# Tuning a minibinder against a bacterial asparaginase

The target is a bacterial asparaginase, an enzyme that hydrolyses asparagine, though the sequence here may cover just one domain. The binding site centres on a helix that mixes charged and hydrophobic side chains, together with the loop that follows it.

Target sequence: MRRIILITTGGTIEKTYDESTGELANRHSIVRKMLGRLRLEDTEVSILELMHKDSLLLTPFDRAKVVDVVRTFGAEDTAGETTGIVVLHGTDTLHETGELLFSSIPSPQLPIVLTGALRPYEMKKSDALQNLTEAIFAAGLLSPGVYCVAHGRVLPFPGVVKDRARGTFVRS

Starting minibinder, 68 residues long: MSELERKAEKIIREANRAKTREELKIVKPKIIRLVLNVIEEAQKDPRYRRLLERLRKLYRRVVRRLRQ

Backbone model:
């Protein structure tokens, strides 16, 4: 049994449209809906809702909270309960949080995978379901470390940045 | 002692009293919610760092017991 902790921080991957209000209906409902579309054999996903912010609005304190949660719920857990951690994060500053995780947790005991989306799930040609699926799968297989997983690629930290011209992540 | 600290002591006692798998399954989400609240307060008040370390150890014990 693979046990994945899914930490949510916000970003486009978590956005949904509520036609009745024109606003977000529920900050975690779209993630549960996406997970419900997946067939994940021998996998348990536990959602930890940490914050709901645009990544451009994240403060150093917000990023430190991500580090604290990751450390608490598996990165230093030698008991082997958690297989991997996925952090849902806005793509614009995902690399900042990833670098902080890399520097703050030098010997992680499991894979820590960050991902996000350029287009919300409800939009045609959205990358949200793809990136969520890839991140969960990778978090069950990767060796301990900090990674960005999106658009069919696994990019280990340090040195991951967003290439805005291509709309994806690259190693620098 | 703050309200958060009182809640923490109550949950720690509940976890220590838990003997069955079902009791551990009930207390685990309470510990998780408590940890998230303590992490938030520790950003503003460093005295909560020690409580956070206590709760990390408690979480590991509960998880280990659930695997047995």
């Amino acid at each position: 049994m693979r046990r994945i902790i899914l930490i949510t921080t916000g970003g486009t991957i978590e956005k949904t449209y509520d036609e009745s209000t024109g606003e977000l209906a529920n900050r975690h409902s779209i993630v549960r809906k996406m997970l419900g579309r997946l067939r994940l054999e021998d996998t348990e996903v536990s959602i930890l809702e940490l914050m709901h912010k645009d990544s451009l609005l994240l403060t150093p304190f917000d990023r430190a909270k991500v580090v604290d949660v990751v450390r608490t719920f598996g990165a230093e857990d030698t008991a082997g309960e958690t297989t991997g951690i996925v952090v849902l994060h806005g793509t614009d500053t995902l690399h900042e949080t990833g670098e902080l995780l890399f520097s703050s947790i030098p010997s992680p005991q499991l894979p820590i995978v960050l991902t996000g989306a350029l287009r919300p799930y409800e939009m045609k040609k959205s990358d949200a379901l793809q990136n969520l699926t890839e991140a969960i799968f990778a978090a069950g297989l990767l060796s301990p470390g900090v990674y960005c997983v999106a658009h069919g690629r696994v990019l280990p930290f340090p040195g991951v940045v967003k290439d805005r011209a291509r709309g994806t992540f690259v190693r620098s | 002692m703050s309200e958060l600290e009182r809640k923490a002591e109550k949950i720690i006692r509940e976890a220590n009293r838990a003997k069955t798998r079902e009791e551990l399954k009930i207390v685990k989400p309470k510990i998780i919610r408590l940890v998230l609240n303590v992490i938030e307060e520790a950003q503003k008040d460093p005295r909560y760092r020690r409580l956070l370390e206590r709760l990390r150890k408690l979480y590991r014990r509960v998880v280990r017991r659930l695997r047995q």

The binder meets the site with its second and third helices. Each mutant below is compared with the reference, meaning the best design so far. All structures and effects on binding come from computational prediction, not laboratory measurement.

## p.Arg67His

Is p.Arg67His predicted to bind more tightly or more loosely than the reference? Neither: it does about as well.

Near the end of binder helix 3, Arg67 touches the target's Ala79 and Glu81 and hydrogen-bonds to the Ala79 backbone. Histidine lets go of Ala79 and bonds to the Glu81 backbone instead. One hold on the loop seems to replace another, and the starting design remains the reference.

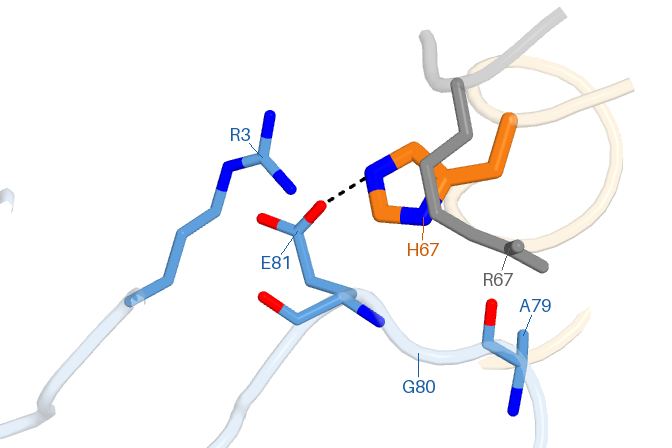
The p.Arg67His substitution, with the old side chain in gray, the new one in orange and target residues Arg3, Ala79, Gly80 and Glu81 in blue. In every panel, a dashed line is a polar contact in that particular model; the discussion ignores those that don't recur across predictions.

## p.Ile32Thr

Does p.Ile32Thr outperform the reference at binding? No, they are predicted to perform alike.

Ile32, in binder helix 2, rests against the target's Phe73, and so does threonine. Although smaller and more polar, threonine shares isoleucine's branch at the beta carbon, which may be enough to preserve the fit. The reference is unchanged.

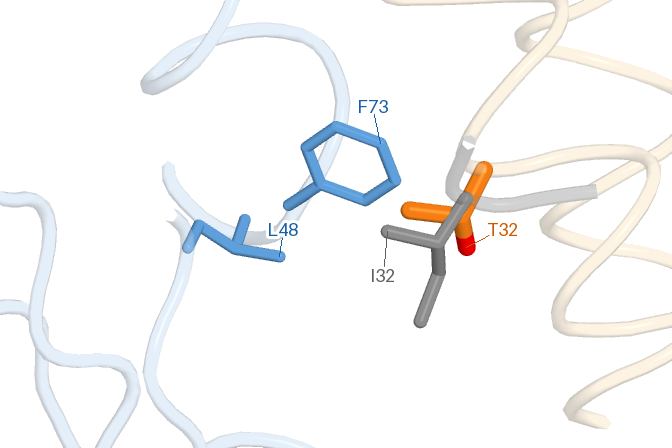
The p.Ile32Thr substitution beside target residues Leu48 and Phe73.

## p.Ile39Val

What does p.Ile39Val do to predicted binding? It improves it.

In binder helix 2, valine touches the same target residues as isoleucine: Lys65, Asp68 and Val69. Nearby, binder Glu40 now leans against target Lys65 and binder Leu52 against target Asp68, while binder Arg56 loses its polar bonds to target Asp68 and Thr72. Trimming a carbon may let the helices settle together more comfortably. Val39 is carried forward.

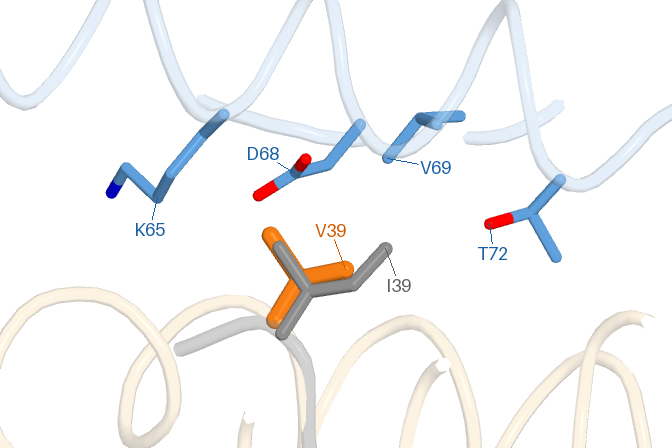
The p.Ile39Val substitution with target residues Lys65, Asp68, Val69 and Thr72.

## p.Arg67His

Added to the current reference, does p.Arg67His make binding tighter or looser? Tighter, according to the prediction.

Here the binder's Arg67 offers only a hydrogen bond to the backbone of target Ala79. Histidine both touches and hydrogen-bonds to target Glu81, and binder Arg56 recovers its bonds to target Asp68 and Thr72. The same substitution is neutral in the starting design, so its value appears to depend on how the rest of the binder sits. His67 joins Val39 in the reference.

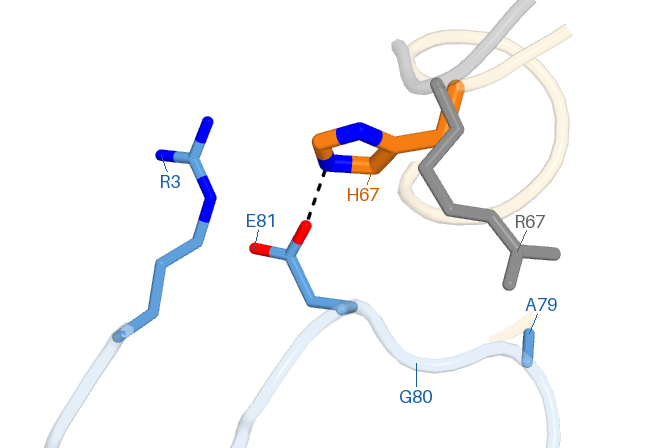
The p.Arg67His substitution with target residues Arg3, Ala79, Gly80 and Glu81.

## p.Ile32Leu

Does p.Ile32Leu outperform the reference? No, it is predicted to underperform by a wide margin.

The binder's Ile32 now lies against target Leu48 as well as Phe73. With leucine, the binder cannot be placed reliably, so there are no new contacts to interpret. Leucine is similarly hydrophobic but branches one carbon farther out, and the tolerance of threonine suggests that shape is the issue. Ile32 stays.

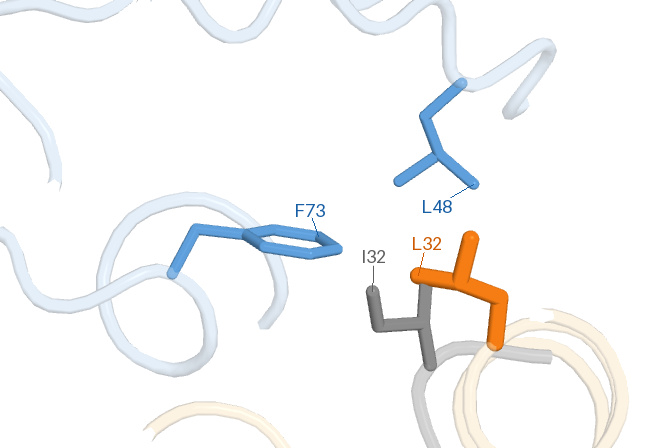
The p.Ile32Leu substitution near target residues Leu48 and Phe73.

## p.Tyr59Arg

How does p.Tyr59Arg affect predicted binding? It impairs it severely.

Tyr59, in binder helix 3, sits against the ring of target Phe73. Arginine still reaches that ring, but binder Lys28 loses its salt bridge to target Glu81, and binder Ile32 and Leu36 part from target Leu48 and Val69, respectively. A flexible, charged chain probably supports this hydrophobic patch less well than tyrosine does. The substitution is dropped.

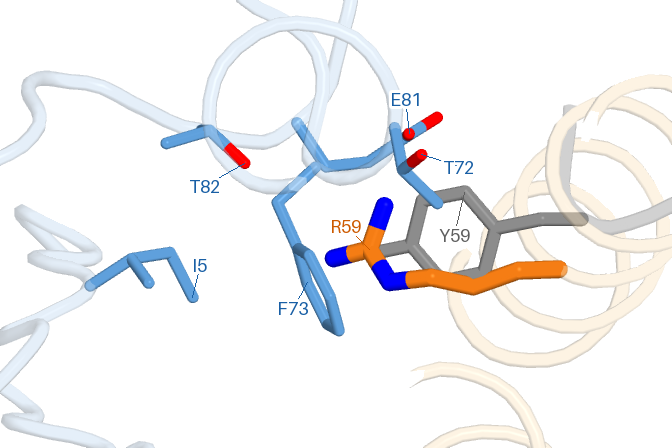
The p.Tyr59Arg substitution among target residues Ile5, Thr72, Phe73, Glu81 and Thr82.

## p.Gln43Trp

Is p.Gln43Trp expected to bind more tightly or more loosely than the reference? Far more loosely.

From binder helix 2, Gln43 touches the target's Phe61 and Lys65 and hydrogen-bonds to Asp68. Tryptophan retains only the Phe61 contact. An aromatic pairing apparently cannot make up for a slim amide that bonds to the target's carboxylate, and Gln43 stays.

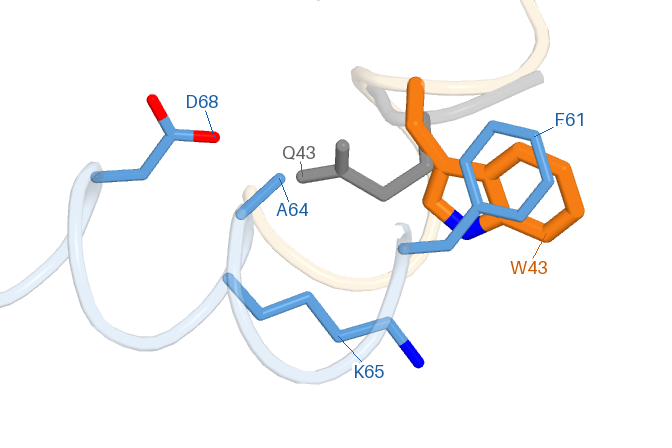
The p.Gln43Trp substitution with target residues Phe61, Ala64, Lys65 and Asp68.

## p.Tyr59Phe

Does p.Tyr59Phe beat the reference at binding? No, the prediction puts it far behind.

Only a hydroxyl is removed, and the ring still meets target Phe73. Yet contacts shift across the interface: binder Lys28 swaps its salt bridge from target Glu81 to Glu44, and binder Glu40 rests against target Phe61 in place of Lys65. The hydroxyl may help set the binder's position, although it shows no hydrogen bond to the target. Tyr59 is retained.

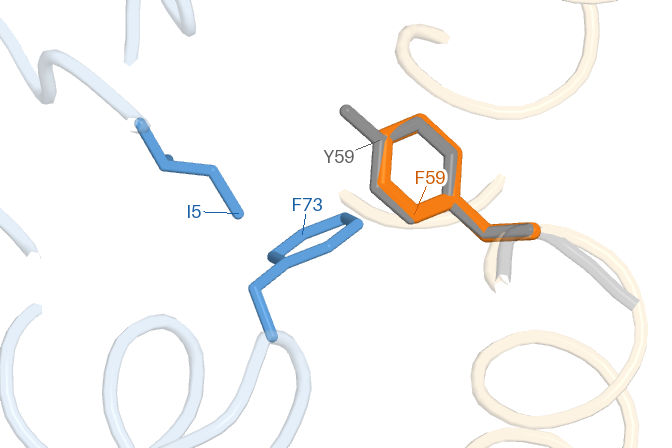
The p.Tyr59Phe substitution near target Ile5 and Phe73, with the old binder overlaid on the new pose.

## p.Glu40Asp

What is the effect of p.Glu40Asp on predicted binding? Essentially none.

Glu40, in binder helix 2, lies against target Lys65 and forms a salt bridge with it. The shorter aspartate does both too, suggesting that either acid can reach this flexible lysine. The reference keeps Glu40.

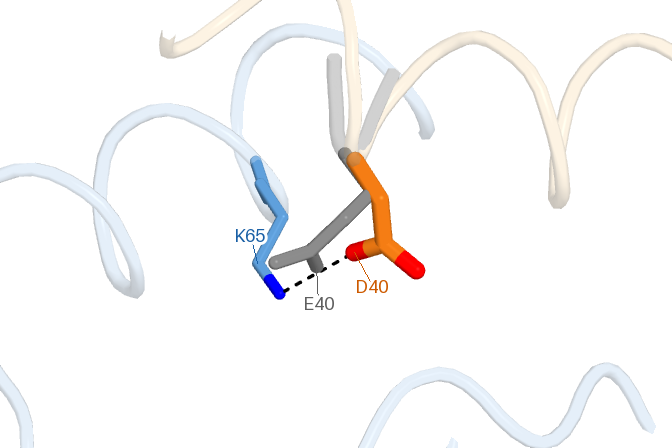
The p.Glu40Asp substitution beside target Lys65.

## p.Ile12Val

Does p.Ile12Val tighten or loosen binding? It is predicted to loosen it greatly.

Position 12 is in binder helix 1, and neither side chain makes lasting contact with the target. Binder Arg56 loses its hydrogen bond to the backbone of target Asp68, but that also happens in the neutral p.Glu40Asp mutant. The contacts do not explain this result, though poorer packing within the binder is one possibility. Ile12 stays.

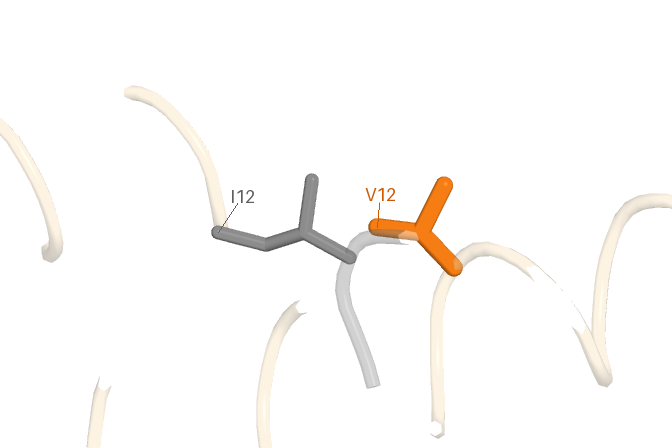
The p.Ile12Val substitution, with no target residue near enough to be shown.

## p.His67Leu

Does p.His67Leu outperform the reference? No, its predicted binding is weaker.

Leucine still touches target Glu81, but its side chain cannot make histidine's hydrogen bond. Binder Ile32 also loses touch with target Leu48. The acidic loop seems to favor a suitably placed polar partner over hydrocarbon alone, and His67 remains.

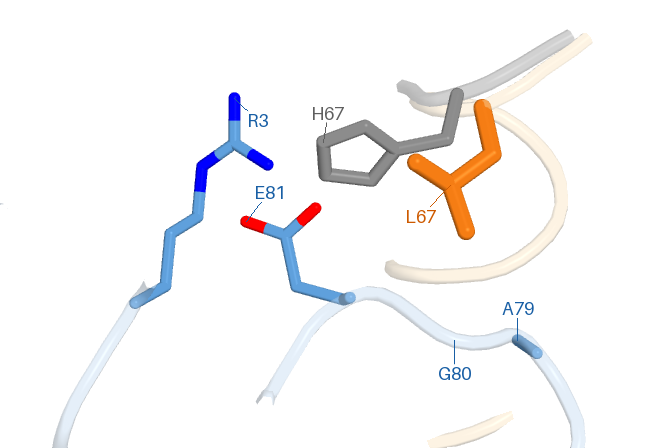
The p.His67Leu substitution with target residues Arg3, Ala79, Gly80 and Glu81.

## p.Tyr59His

What does p.Tyr59His do to modelled binding? It weakens it sharply.

Histidine keeps the contact with target Phe73 and nothing changes elsewhere, so the contacts offer no explanation. Taken with arginine and phenylalanine, the result suggests that this position depends on tyrosine's particular combination of a large ring and a polar tip. The reference stands.

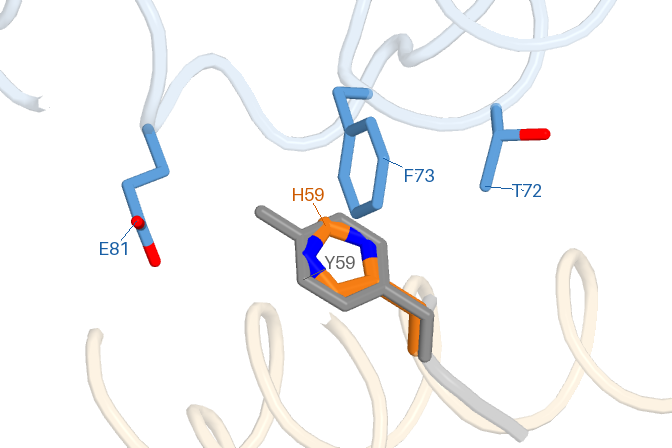
The p.Tyr59His substitution near target residues Thr72, Phe73 and Glu81.

## p.Gln43Leu

Is p.Gln43Leu a tighter or a looser binder than the reference? A much looser one, in the prediction.

Leucine nestles against the target's Phe61, Ala64 and Lys65, but gives up glutamine's hydrogen bond to target Asp68. Tryptophan loses the same bond, which strengthens the inference that it matters more here than added hydrophobic contact. Gln43 is kept.

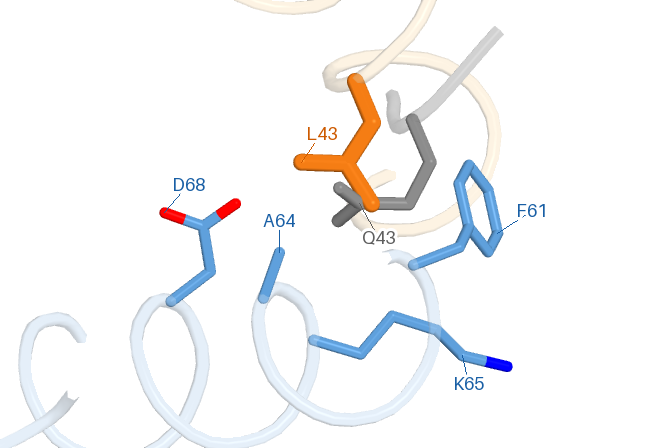
The p.Gln43Leu substitution with target residues Phe61, Ala64, Lys65 and Asp68.

## p.Ile32Val

Does p.Ile32Val bind better than the reference? No, the two are predicted to be about level.

Valine preserves the contacts with target Leu48 and Phe73, while binder Val63 picks up target Thr78. Isoleucine, threonine and valine all branch at the beta carbon and leucine does not, so early branching looks more important than size. With no clear gain, Ile32 stays.

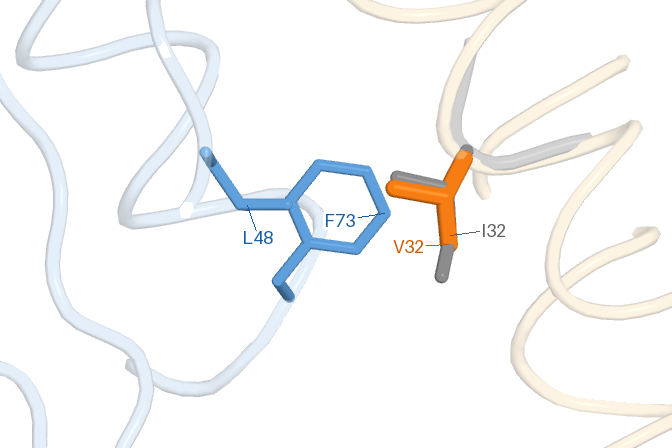
The p.Ile32Val substitution beside target residues Leu48 and Phe73.

## p.Arg56Trp

How does p.Arg56Trp change predicted binding? It impairs it greatly.

Arg56, in binder helix 3, forms a salt bridge with target Asp68 and hydrogen-bonds to that residue's backbone and to target Thr72. It also sits near the like charge of target Arg71. Tryptophan would remove that repulsion, but the mutant yields no trustworthy binding arrangement. A rigid, bulky ring probably suits this polar stretch poorly, and Arg56 remains.

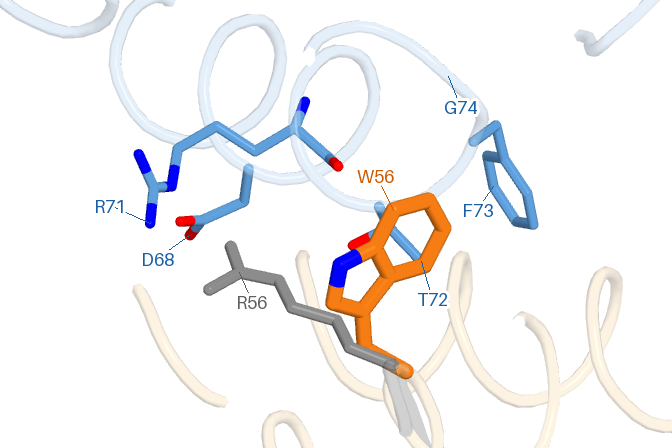
The p.Arg56Trp mutant overlaid on the reference pose, with target residues Asp68, Arg71, Thr72, Phe73 and Gly74.

## p.Leu36Met

Does p.Leu36Met bind more tightly or more loosely than the reference? More tightly, by prediction.

Leu36, in binder helix 2, touches only target Val69. Methionine keeps that contact and extends to target Leu48 and Leu50, so its longer, unbranched chain plausibly fills hydrophobic space beside the target helix. Binder Arg60 also gains a salt bridge to target Glu76, while binder Arg56 loses its polar bonds to target Asp68 and Thr72. Met36 is carried forward with Val39 and His67.

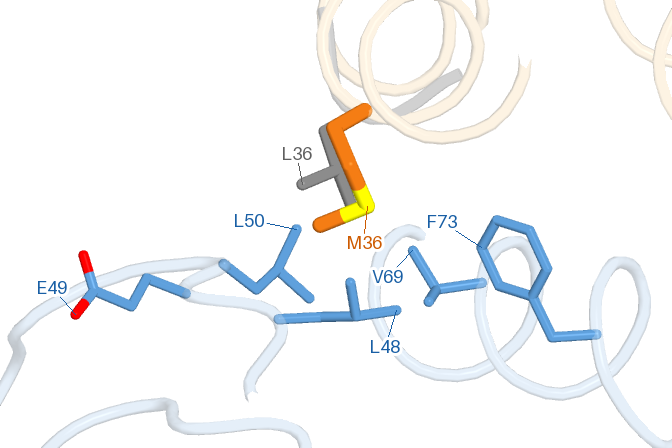
The p.Leu36Met substitution among target residues Leu48, Glu49, Leu50, Val69 and Phe73.

## p.Gln43Lys

Does p.Gln43Lys outperform the reference? No, it is predicted to fall far short.

In this reference, binder Gln43 touches target Ala64 and Lys65 and still hydrogen-bonds to Asp68. Lysine could in principle pair with that aspartate, but no dependable placement of the binder emerges. Its extra length or repulsion from target Lys65 may be responsible. The substitution is not kept.

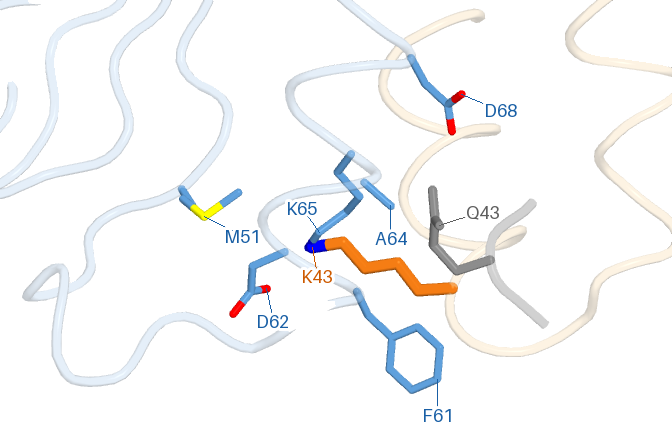
The p.Gln43Lys mutant overlaid on the reference pose, with target residues including Phe61, Ala64, Lys65 and Asp68.

## The resulting design

The best design combines p.Leu36Met, p.Ile39Val and p.Arg67His. It is predicted to bind far better than the starting design, and its interface is modelled with confidence.

Final sequence: MSELERKAEKIIREANRAKTREELKIVKPKIIRLVMNVVEEAQKDPRYRRLLERLRKLYRRVVRRLHQ

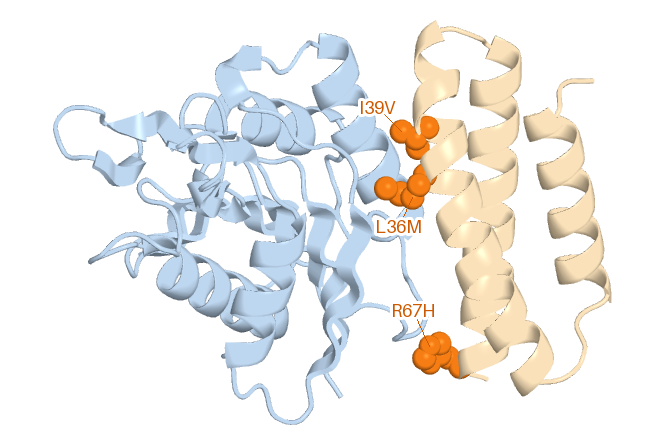
The final complex, with the target in pale blue, the binder in pale orange and the substituted side chains as orange spheres.

## What this target wants from a binder

The predictions favor a carefully shaped hydrophobic centre. On the binder, that means a beta-branched residue at 32 against target Leu48 and Phe73, methionine at 36 spanning target Leu48, Leu50 and Val69, and a compact valine at 39. Binder Val35 and Tyr59 also cover target Phe73, and no tested replacement comes close to that tyrosine.

Around this centre, they favor polar partners: an acid at binder position 40 for target Lys65, glutamine at 43 for target Asp68 and, with Val39 present, histidine at 67 for target Glu81. Arginine is preferred to tryptophan at 56, although its bonds to target Asp68 appear dispensable, since it pairs with target Glu76 in the final design.

The predictions argue against leucine at binder positions 32 and 67, and against hydrophobic or positively charged replacements for Gln43. They also warn against assuming that small changes are safe: removing the binder's Tyr59 hydroxyl or shortening its Ile12, away from the interface, carries a large predicted cost.